# An antibody Fv against a MerR-type helix-turn-helix protein

The target is a MerR-type helix-turn-helix domain-containing protein from Prevotellaceae, and the sequence used here may be just one domain of it.

Target sequence: MEITLNQLRNIISASADIGVQRYIKTRDPEDDRIKQEDAKRYLEKMGYQPIMLKRWRRDNLLVPVKMGDSRNSAVWYSLTEIKELIFSLQTHALIMKQ

The binder is an antibody Fv, with VH and VL each numbered sequentially from its first residue.

Starting sequence: VH: EVQLQQSGAELVKPGASVKLSCTASGFFFDFYLMHWVKQRPEQGLEWIGRIAMKYKIAKYDPKFQGKATITADTSSNTAYLQLSSLTSEDTAVYYCARDTPPLYWGQGTTLTVSS VL: DIVLTQSQKFMSTSVGDRVSVTCKASQNVYKYLAWYQQKPGQSPKALIYSASTRASGVPDRFTGSGSGTDFTLTISNVQSEDLAEYFCQQDYSSLSTFGGGTKLEIK

The two are predicted to dock like this:
């Protein structure tokens, strides 16, 4: 498998970012939460159509986090899980291009 | 590279149950679907169901509800297909397939149900 | 259930020819359609996904086209090793389904 220096840099950076987010989730899961609308913006930043969130939910590739707070009816996700899913998809795409 | 290794051929009696396995290697994350597909001669490919490996949530074609149970062990990257109340109609090759997409298929497991 | 119909069960062609395998869905599956090749005695192998995206390692002579309900796998410059059965599959629905298959024979 051949990768460019830029691709390698991106993989290392994404892995480190996930590591930081996993630490945050371990310390306090509330700090790892992201609202659905913010998750859609994050997906767009990463090059995914927001509709993919609906498909990932349908396929159980991403499961919303349970909220016990009645003050907010918004759908929430784990940012760690979103980052891990995106990393998996991007790494797989890189492997398949070889 | 992704490899799917399925368990060996099975010869079982009608009325029994069997549990087939499929082990994946070469993945970085648990975010994938594992599908199970039945193939009989002359009858093509029949989708049985799939499991989301990370959350262990399975969905089935209604035709296989009550016949098939799909489970997973994420620590070993293994998915299982359990078939109950076996009959001659269950004699087939059973494939697991990882969905990324597209599907990447295992080598298949031959199940023979015979008295 | 979304039914996928491959109207030709058998097709016969010659090396160098161009052949098209069709798949018709009973309802709109948008672009969520894949094609698989199964050679005798082997597991299925991916050819096309998302209607027209070629899987890794698949020769350029395999092309997928269509969207919605009507899909086509075209094999240009058919080779002897293309002797196989070809299946379409939809993953638009959470209940995935396969077409009945088309066996391609090479004269």
């Amino acid at each position: 498998m051949e990768i460019t220096l830029n691709q390698l840099r991106n993989i290392i950076s994404a892995s480190a970012d996930i590591g930081v987010q996993r630490y945050i989730k371990t310390r306090d899961p509330e700090d790892d939460r992201i609202k659905q609308e913010d998750a859609k913006r994050y997906l767009e930043k990463m090059g995914y159509q927001p509709i993919m969130l609906k498909r990932w939910r349908r396929d159980n590739l991403l499961v919303p986090v349970k909220m016990g707070d009645s003050r907010n009816s918004a759908v929430w996700y784990s940012l760690t899980e979103i980052k891990e899913l995106i990393f998996s998809l991007q790494t797989h795409a890189l492997i398949m291009k070889q | 590279e992704v490899q799917l290794q399925q368990s060996g051929a099975e010869l079982v009696k009608p009325g029994a149950s069997v549990k087939l396995s499929c082990t994946a290697s070469g993945f970085f994350f648990d975010f994938y679907l594992m599908h199970w597909v039945k193939q009989r001669p002359e009858q093509g490919l029949e989708w049985i169901g799939r499991i989301a490996m990370k959350y262990k949530i399975a969905k089935y074609d209604p035709k296989f509800q009550g016949k098939a149970t799909i489970t997973a062990d994420t620590s070993s990257n293994t998915a299982y297909l359990q078939l109950s109340s076996l009959t001659s109609e269950d004699t087939a090759v059973y494939y697991c397939a990882r969905d990324t997409p597209p599907l990447y298929w295992g080598q298949g497991t031959t199940l023979t149900v015979s008295s | 259930d979304i039914v996928l119909t491959q109207s030709q069960k058998f097709m016969s062609t010659s090396v160098g020819d161009r052949v098209s395998v069709t798949c018709k869905a009973s309802q709109n599956v948008y672009k969520y359609l894949a094609w698989y090749q199964q050679k005798p005695g082997q597991s299925p192998k991916a050819l096309i996904y998302s209607a027209s995206t070629r899987a890794s390692g698949v020769p350029d002579r395999f092309t997928g086209s269509g969207s919605g309900t009507d899909f086509t796998l075209t094999i240009s410059n058919v080779q002897s090793e293309d002797l196989a059965e070809y299946f379409c599959q939809q993953d638009y629905s959470s209940l995935s389904t396969f077409g009945g298959g088309t066996k391609l024979e090479i004269k």

The site has two parts. One runs from the helical residues Arg55, Arg58 and Asp59 into a loop carrying Asn60, Leu61 and Val63. The other is a helical stretch that begins with the acidic Glu81 and Glu84 and continues through Leu85, Ser88 and His92 to Met96. Initially, VL sits against the arginines, CDR-H2 covers the loop and reaches Glu81, and CDR-H1 and CDR-H3 lie along the helical stretch.

All structures and binding effects here come from computation, not measurement. Each variant is built on, and compared with, the best design so far, which we call the parent sequence.

## Around target Arg58 and Asn60

Applied to the starting binder, VH R50I is predicted to be strongly detrimental to binding. In the parent sequence, VH Arg50 of CDR-H2 lies against target Asp59 and hydrogen-bonds to Asn60. The variant yields no reliable model of the complex. Isoleucine is shorter, uncharged and unable to donate a side-chain hydrogen bond, so it is probably a poor partner for this polar, acidic spot. We keep the arginine.

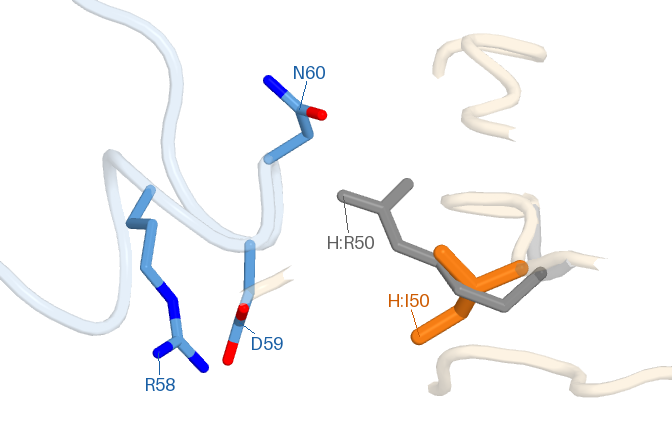
VH R50I overlaid on the parent's pose near target Arg58, Asp59 and Asn60, with the old side chain in gray, the new one in orange and target residues in blue. Each close-up shows one of several predicted models, with close polar atoms joined by dashes; some don't hold up in repeat predictions, and the text doesn't count them.

Bearing VH F29S, VL V29I and VL D91S, the binder is predicted to bind much less strongly. In the parent sequence, VH Phe29 rests on target Phe87 and Ser88, VL Val29 has no persistent target contact, and the main chain of VL Asp91 hydrogen-bonds to Arg55 and Arg58. The variant cannot be placed with confidence. Losing an aromatic contact could matter, as could losing a negative charge near the arginines, but the effects cannot be separated. None of the edits is kept.

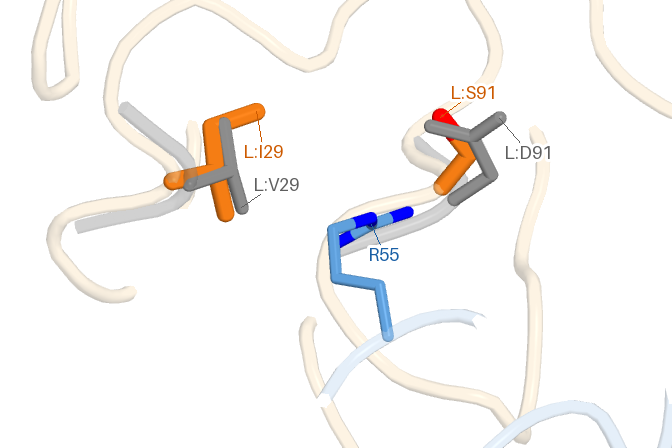
VL D91S and V29I overlaid on the parent's pose, with target Arg55.

Relative to the parent sequence, VL S94D is expected to bind about the same. Serine and aspartate at this CDR-L3 position both lie against target Arg58, and the new carboxylate forms no salt bridge with it. VH Arg50 and VL Ser93 pick up hydrogen bonds to Arg58, without a net benefit. The serine stays.

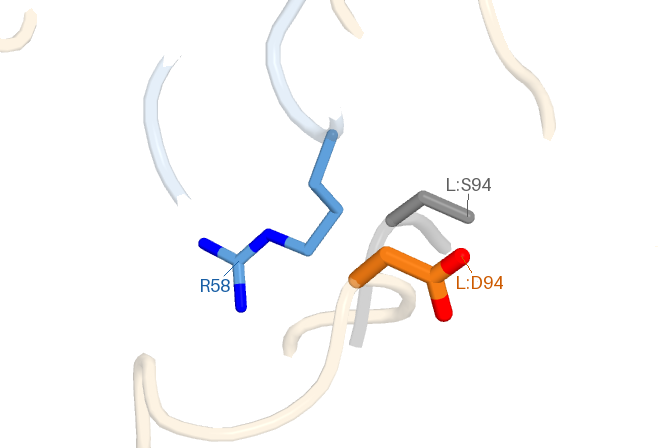
VL S94D beside target Arg58.

## The acidic patch and the CDR1 loops

VH K54R is predicted to be beneficial for binding. VH Lys54, in CDR-H2, only grazes target Glu81 and Glu84. Arginine forms salt bridges with both, lies along Glu81 and hydrogen-bonds to its backbone. The charge is unchanged, so the gain probably comes from the reach and broad hydrogen-bonding edge of the guanidinium group. CDR-H1 also adjusts: VH Phe28 replaces Phe29 against target Ser88, and VH Tyr32 meets His92. This variant becomes the parent sequence.

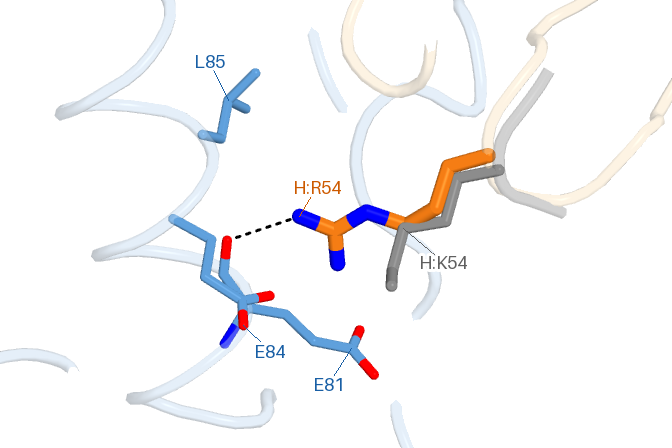
VH K54R with target Glu81, Glu84 and Leu85.

With VL K31S, the binder is predicted to bind the target more strongly. Neither lysine nor serine at this CDR-L1 position makes a lasting contact with the target, so the contacts do not explain the gain. The edit is carried forward alongside VH K54R.

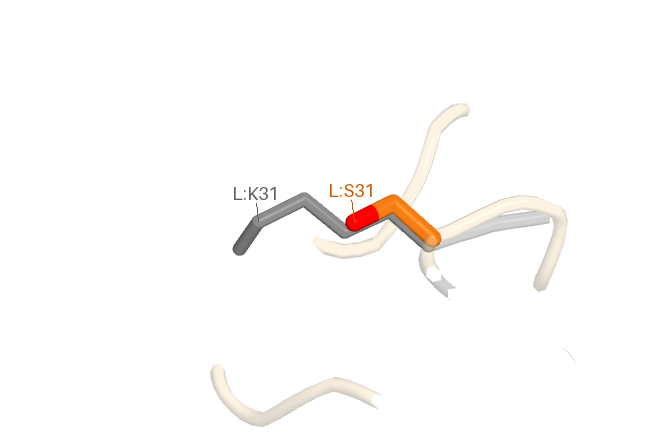
VL K31S, with no target residue close enough to be drawn.

Against this parent sequence, the combination of VH Y32A, L33F and I57F is expected to bind far worse. VH Tyr32 normally covers target Leu89 and His92, VH Leu33 sits against Asp59 and Leu61, and VH Ile57 touches Asn60. No dependable pose emerges for the variant. It removes a ring from the helix while adding bulk beside the loop, and either change could spoil the fit. We discard it.

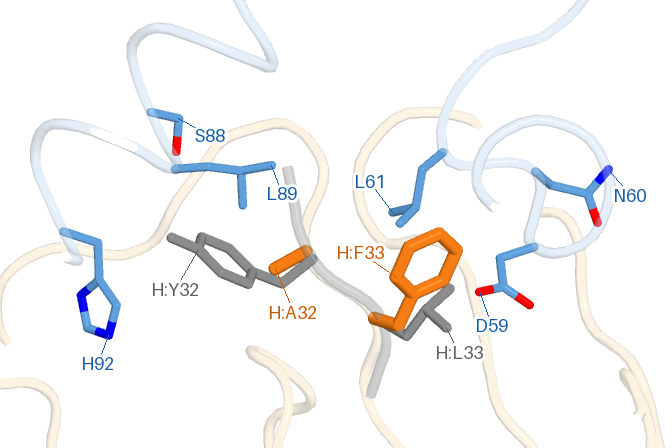
VH L33F and Y32A overlaid on the parent's pose, with target Asp59, Asn60, Leu61, Ser88, Leu89 and His92.

## CDR-H2 and CDR-L3 along the target loop

Applied to this binder, VH A52S is predicted to be detrimental. VH Ala52 sits against target Asn60, and serine keeps that contact while adding a hydrogen bond to the Asn60 backbone. Elsewhere, VH Phe28 and Phe31 lose Ser88 and VH Tyr32 loses Leu89, although VH Phe29 returns to Phe87 and Ser88 and VH Arg50 bonds to the Arg58 backbone. Perhaps the hydroxyl costs more to accommodate than its bond repays. Alanine is retained.

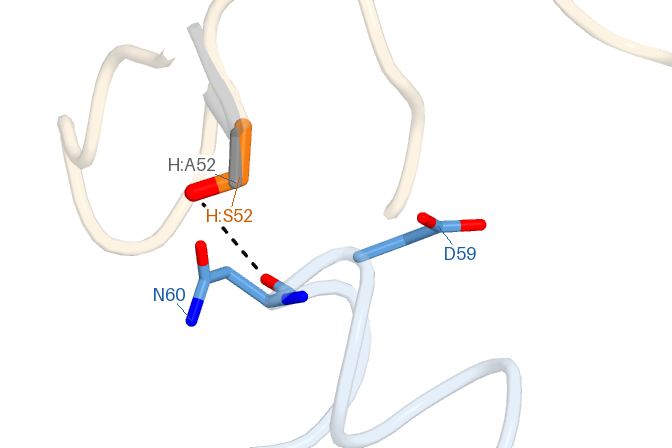
VH A52S with target Asp59 and Asn60.

Carrying VL S93R, the binder is predicted to bind much less strongly. Serine and arginine both merely brush target Arg58, so no lost contact accounts for the drop. Repulsion from a new positive charge near Arg58 is a plausible cause. The edit is dropped.

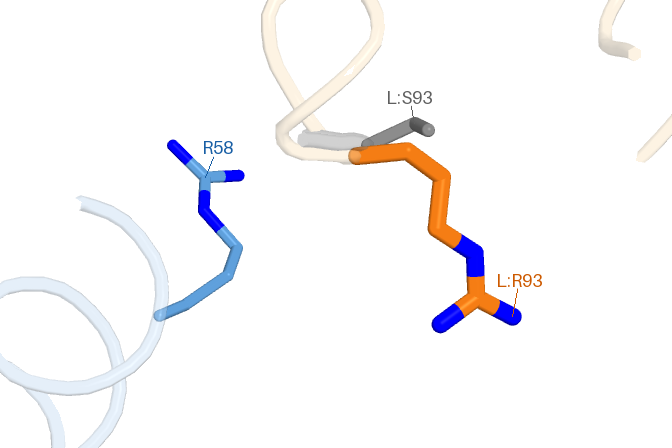
VL S93R beside target Arg58.

Relative to the parent sequence, VH Y55H is expected to bind about equally well. VH Tyr55 lies across target Asn60, Leu62, Val63 and Glu81 and hydrogen-bonds to Glu81. The smaller histidine keeps the Val63 contact and the hydrogen bond, which may be the parts that matter. Nearby, VH Phe31 trades Ser88 for Glu81, while VH Tyr32 loses Leu89 and VH Arg54 loses its bond to the Glu81 backbone. The parent sequence is unchanged.

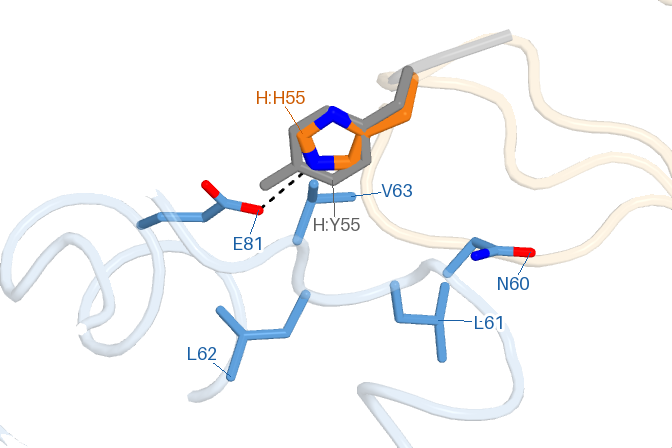
VH Y55H with target Asn60, Leu61, Leu62, Val63 and Glu81.

## VH along the Glu81–Met96 stretch

Together, VH F31N, R98L and Y104W are predicted to be detrimental to binding. VH Phe31 spreads over target Glu84, Leu85 and Ser88, whereas asparagine touches Leu85 and hydrogen-bonds to Ser88. In CDR-H3, leucine cannot replace the hydrogen bond from VH Arg98 to His92, while tryptophan rests on Met96 as tyrosine does. VH Arg54 also loosens its hold on Glu81. Reduced aromatic coverage and the lost His92 bond are both reasonable suspects, but neither is tested alone. The variant is set aside.

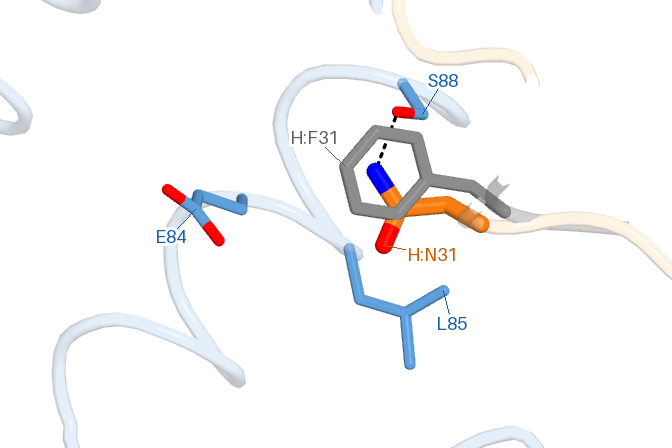
VH F31N with target Glu84, Leu85 and Ser88.

Bearing VH F28Y, R50F and Y55N, the binder is modelled as binding far less strongly. In the parent sequence, VH Phe28 lies on target Ser88 and Thr91, VH Arg50 hydrogen-bonds to Asn60 and the Asp59 backbone, and VH Tyr55 spans the loop and Glu81. The variant has no credible pose. Since R50I alone has a similar effect, losing the arginine may be enough, though the other edits could contribute. Nothing is carried forward.

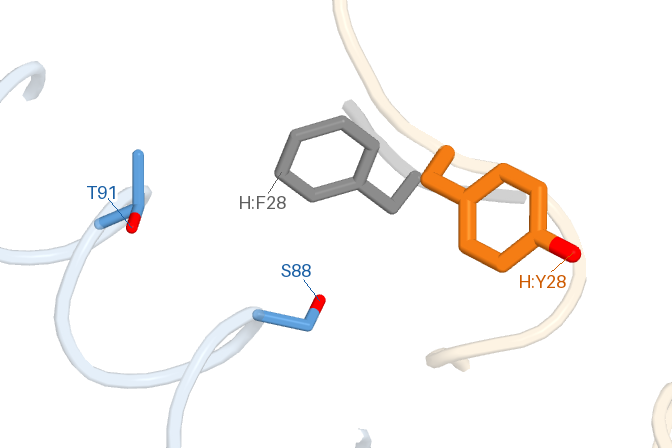
VH F28Y overlaid on the parent's pose, with target Ser88 and Thr91.

Compared with the parent sequence, VH Y32Q with L33F and R98L is also expected to bind far worse. These edits replace VH Tyr32 and Arg98, both partners of target His92, and enlarge the side chain facing Asp59 and Leu61. Again the complex cannot be modelled reliably. Both variants containing L33F fare this way, but both also replace Tyr32, so we cannot tell which position is responsible. The parent sequence stands.

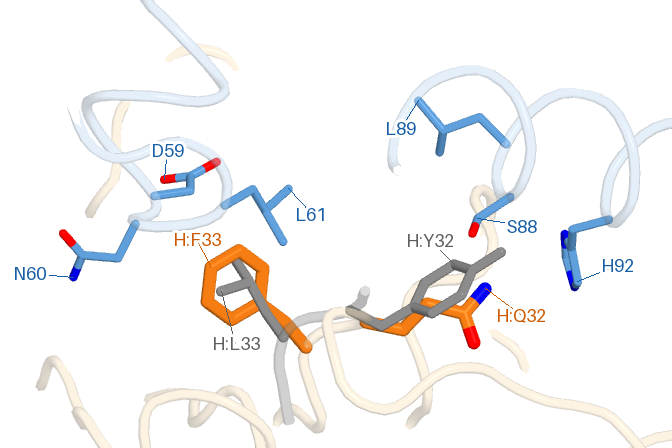
VH L33F and Y32Q with target Asp59, Asn60, Leu61, Ser88, Leu89 and His92.

The set VH F28I, VH Y32N and VL Y92N is predicted to be detrimental. Isoleucine gives up the contacts of VH Phe28 with target Ser88 and Thr91 and only skims His92. VH Asn32 hydrogen-bonds to His92 but lacks the tyrosine's packing against Leu89 and His92. VL residue 92 keeps its main-chain bond to Arg58. The lost aromatic surface on the helix is a likely, though unisolated, cause. These edits are not kept.

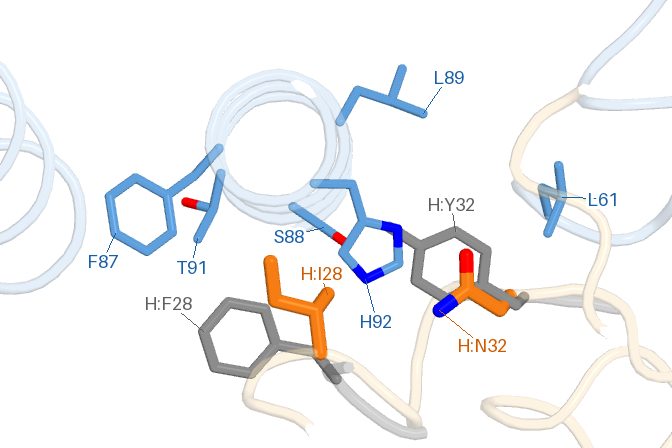
VH Y32N and F28I with target Leu61, Phe87, Ser88, Leu89, Thr91 and His92.

With VH F29S, VH Y55H and VL S94W, the binder is predicted to bind more strongly. VH Phe29 has no stable target contact in this parent sequence, whereas serine hydrogen-bonds to target Ser88. VH His55 again holds Val63 and Glu81, and VL Trp94 lies against Arg58, as serine does. In CDR-H1, VH Phe27 gains His92 and Ile95 and Phe31 gains Glu81, while Phe28 leaves Ser88 and Thr91 and Tyr32 leaves Leu89.

Y55H alone is neutral, which points toward the reseated CDR-H1 or the larger ring against Arg58, without singling out either. F29S also appears in the earlier, much poorer combination with VL V29I and D91S, so a group's outcome need not apply to each member. All three edits enter the parent sequence.

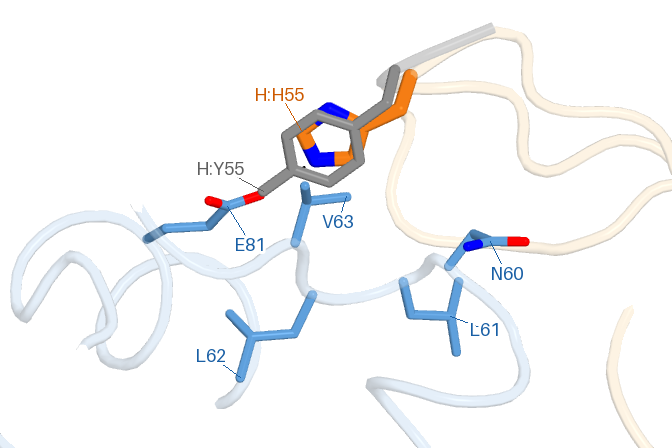
VH Y55H with target Asn60, Leu61, Leu62, Val63 and Glu81.

## CDR-L3 at target Arg58

Relative to the new parent sequence, VL W94Y is expected to bind about the same. Either ring lies against target Arg58, suggesting that nothing specific to the indole is needed. Tryptophan stays.

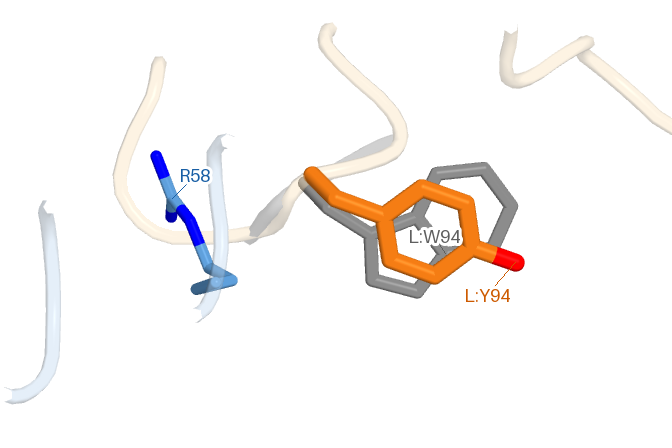
VL W94Y beside target Arg58.

Applied to this binder, VL Y92D is predicted to be neutral. The hydrogen bond to target Arg58 comes from the binder's main chain and survives with aspartate, as it does with asparagine. That probably explains the tolerance, and the added charge brings no evident benefit. Tyrosine is retained.

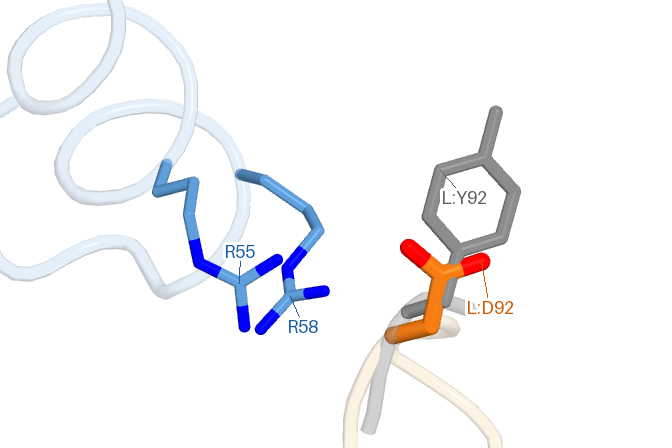
VL Y92D with target Arg55 and Arg58.

Bearing VL S93T, the binder has essentially unchanged predicted strength. Threonine, like serine, makes only glancing contact with target Arg58. A small neutral side chain seems acceptable where arginine is not, and we keep the serine.

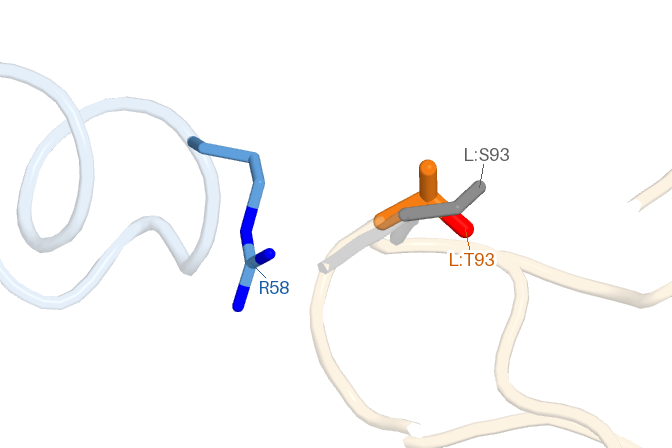
VL S93T beside target Arg58.

## The whole interface

The best design carries VH F29S, K54R and Y55H with VL K31S and S94W. It is predicted to bind far better than the starting Fv, and its interface is modelled with confidence.

Final sequence: VH: EVQLQQSGAELVKPGASVKLSCTASGFFSDFYLMHWVKQRPEQGLEWIGRIAMRHKIAKYDPKFQGKATITADTSSNTAYLQLSSLTSEDTAVYYCARDTPPLYWGQGTTLTVSS VL: DIVLTQSQKFMSTSVGDRVSVTCKASQNVYSYLAWYQQKPGQSPKALIYSASTRASGVPDRFTGSGSGTDFTLTISNVQSEDLAEYFCQQDYSWLSTFGGGTKLEIK

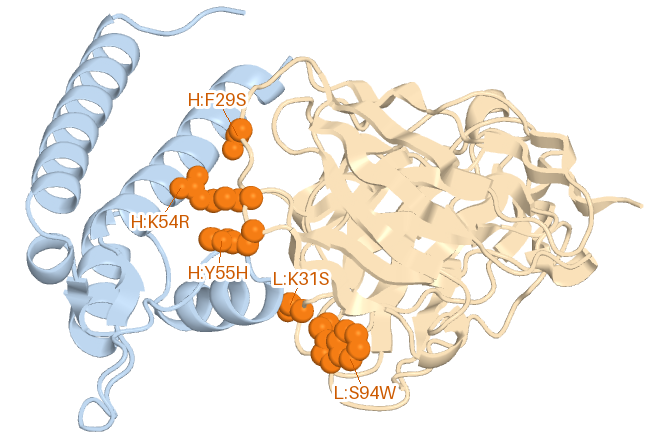
The final complex, with the target in pale blue, the binder in pale orange and the side chains that differ from the start as orange spheres.

The predictions favor arginines facing the target's acidic residues: VH Arg50 at Asp59 and Asn60, and VH Arg54 bridging Glu81 and Glu84. Between them, they favor alanine over serine at VH 52, and accept tyrosine or histidine at VH 55, each touching Val63 and hydrogen-bonding to Glu81. Along the helix, the preferred model has aromatic cover from VH Phe31 over Leu85, Phe27 over Thr91, His92 and Ile95, and Tyr104 over His92 and Met96, with VH Ser29 bonding to Ser88.

At target Arg55 and Arg58, the modelled hydrogen bonds come from the main chain of VL 91 and 92. Side chains have some latitude at VL 92 and 94, though extra negative charge earns nothing there. Serine is favored over lysine at VL 31, for reasons the contacts do not reveal.

The clearest things to avoid, on these predictions, are a hydrophobic replacement for VH Arg50 and an arginine at VL 93. With less certainty, because the evidence comes from combined edits, they also argue against enlarging VH Leu33 or stripping the rings from VH 28, 31 and 32.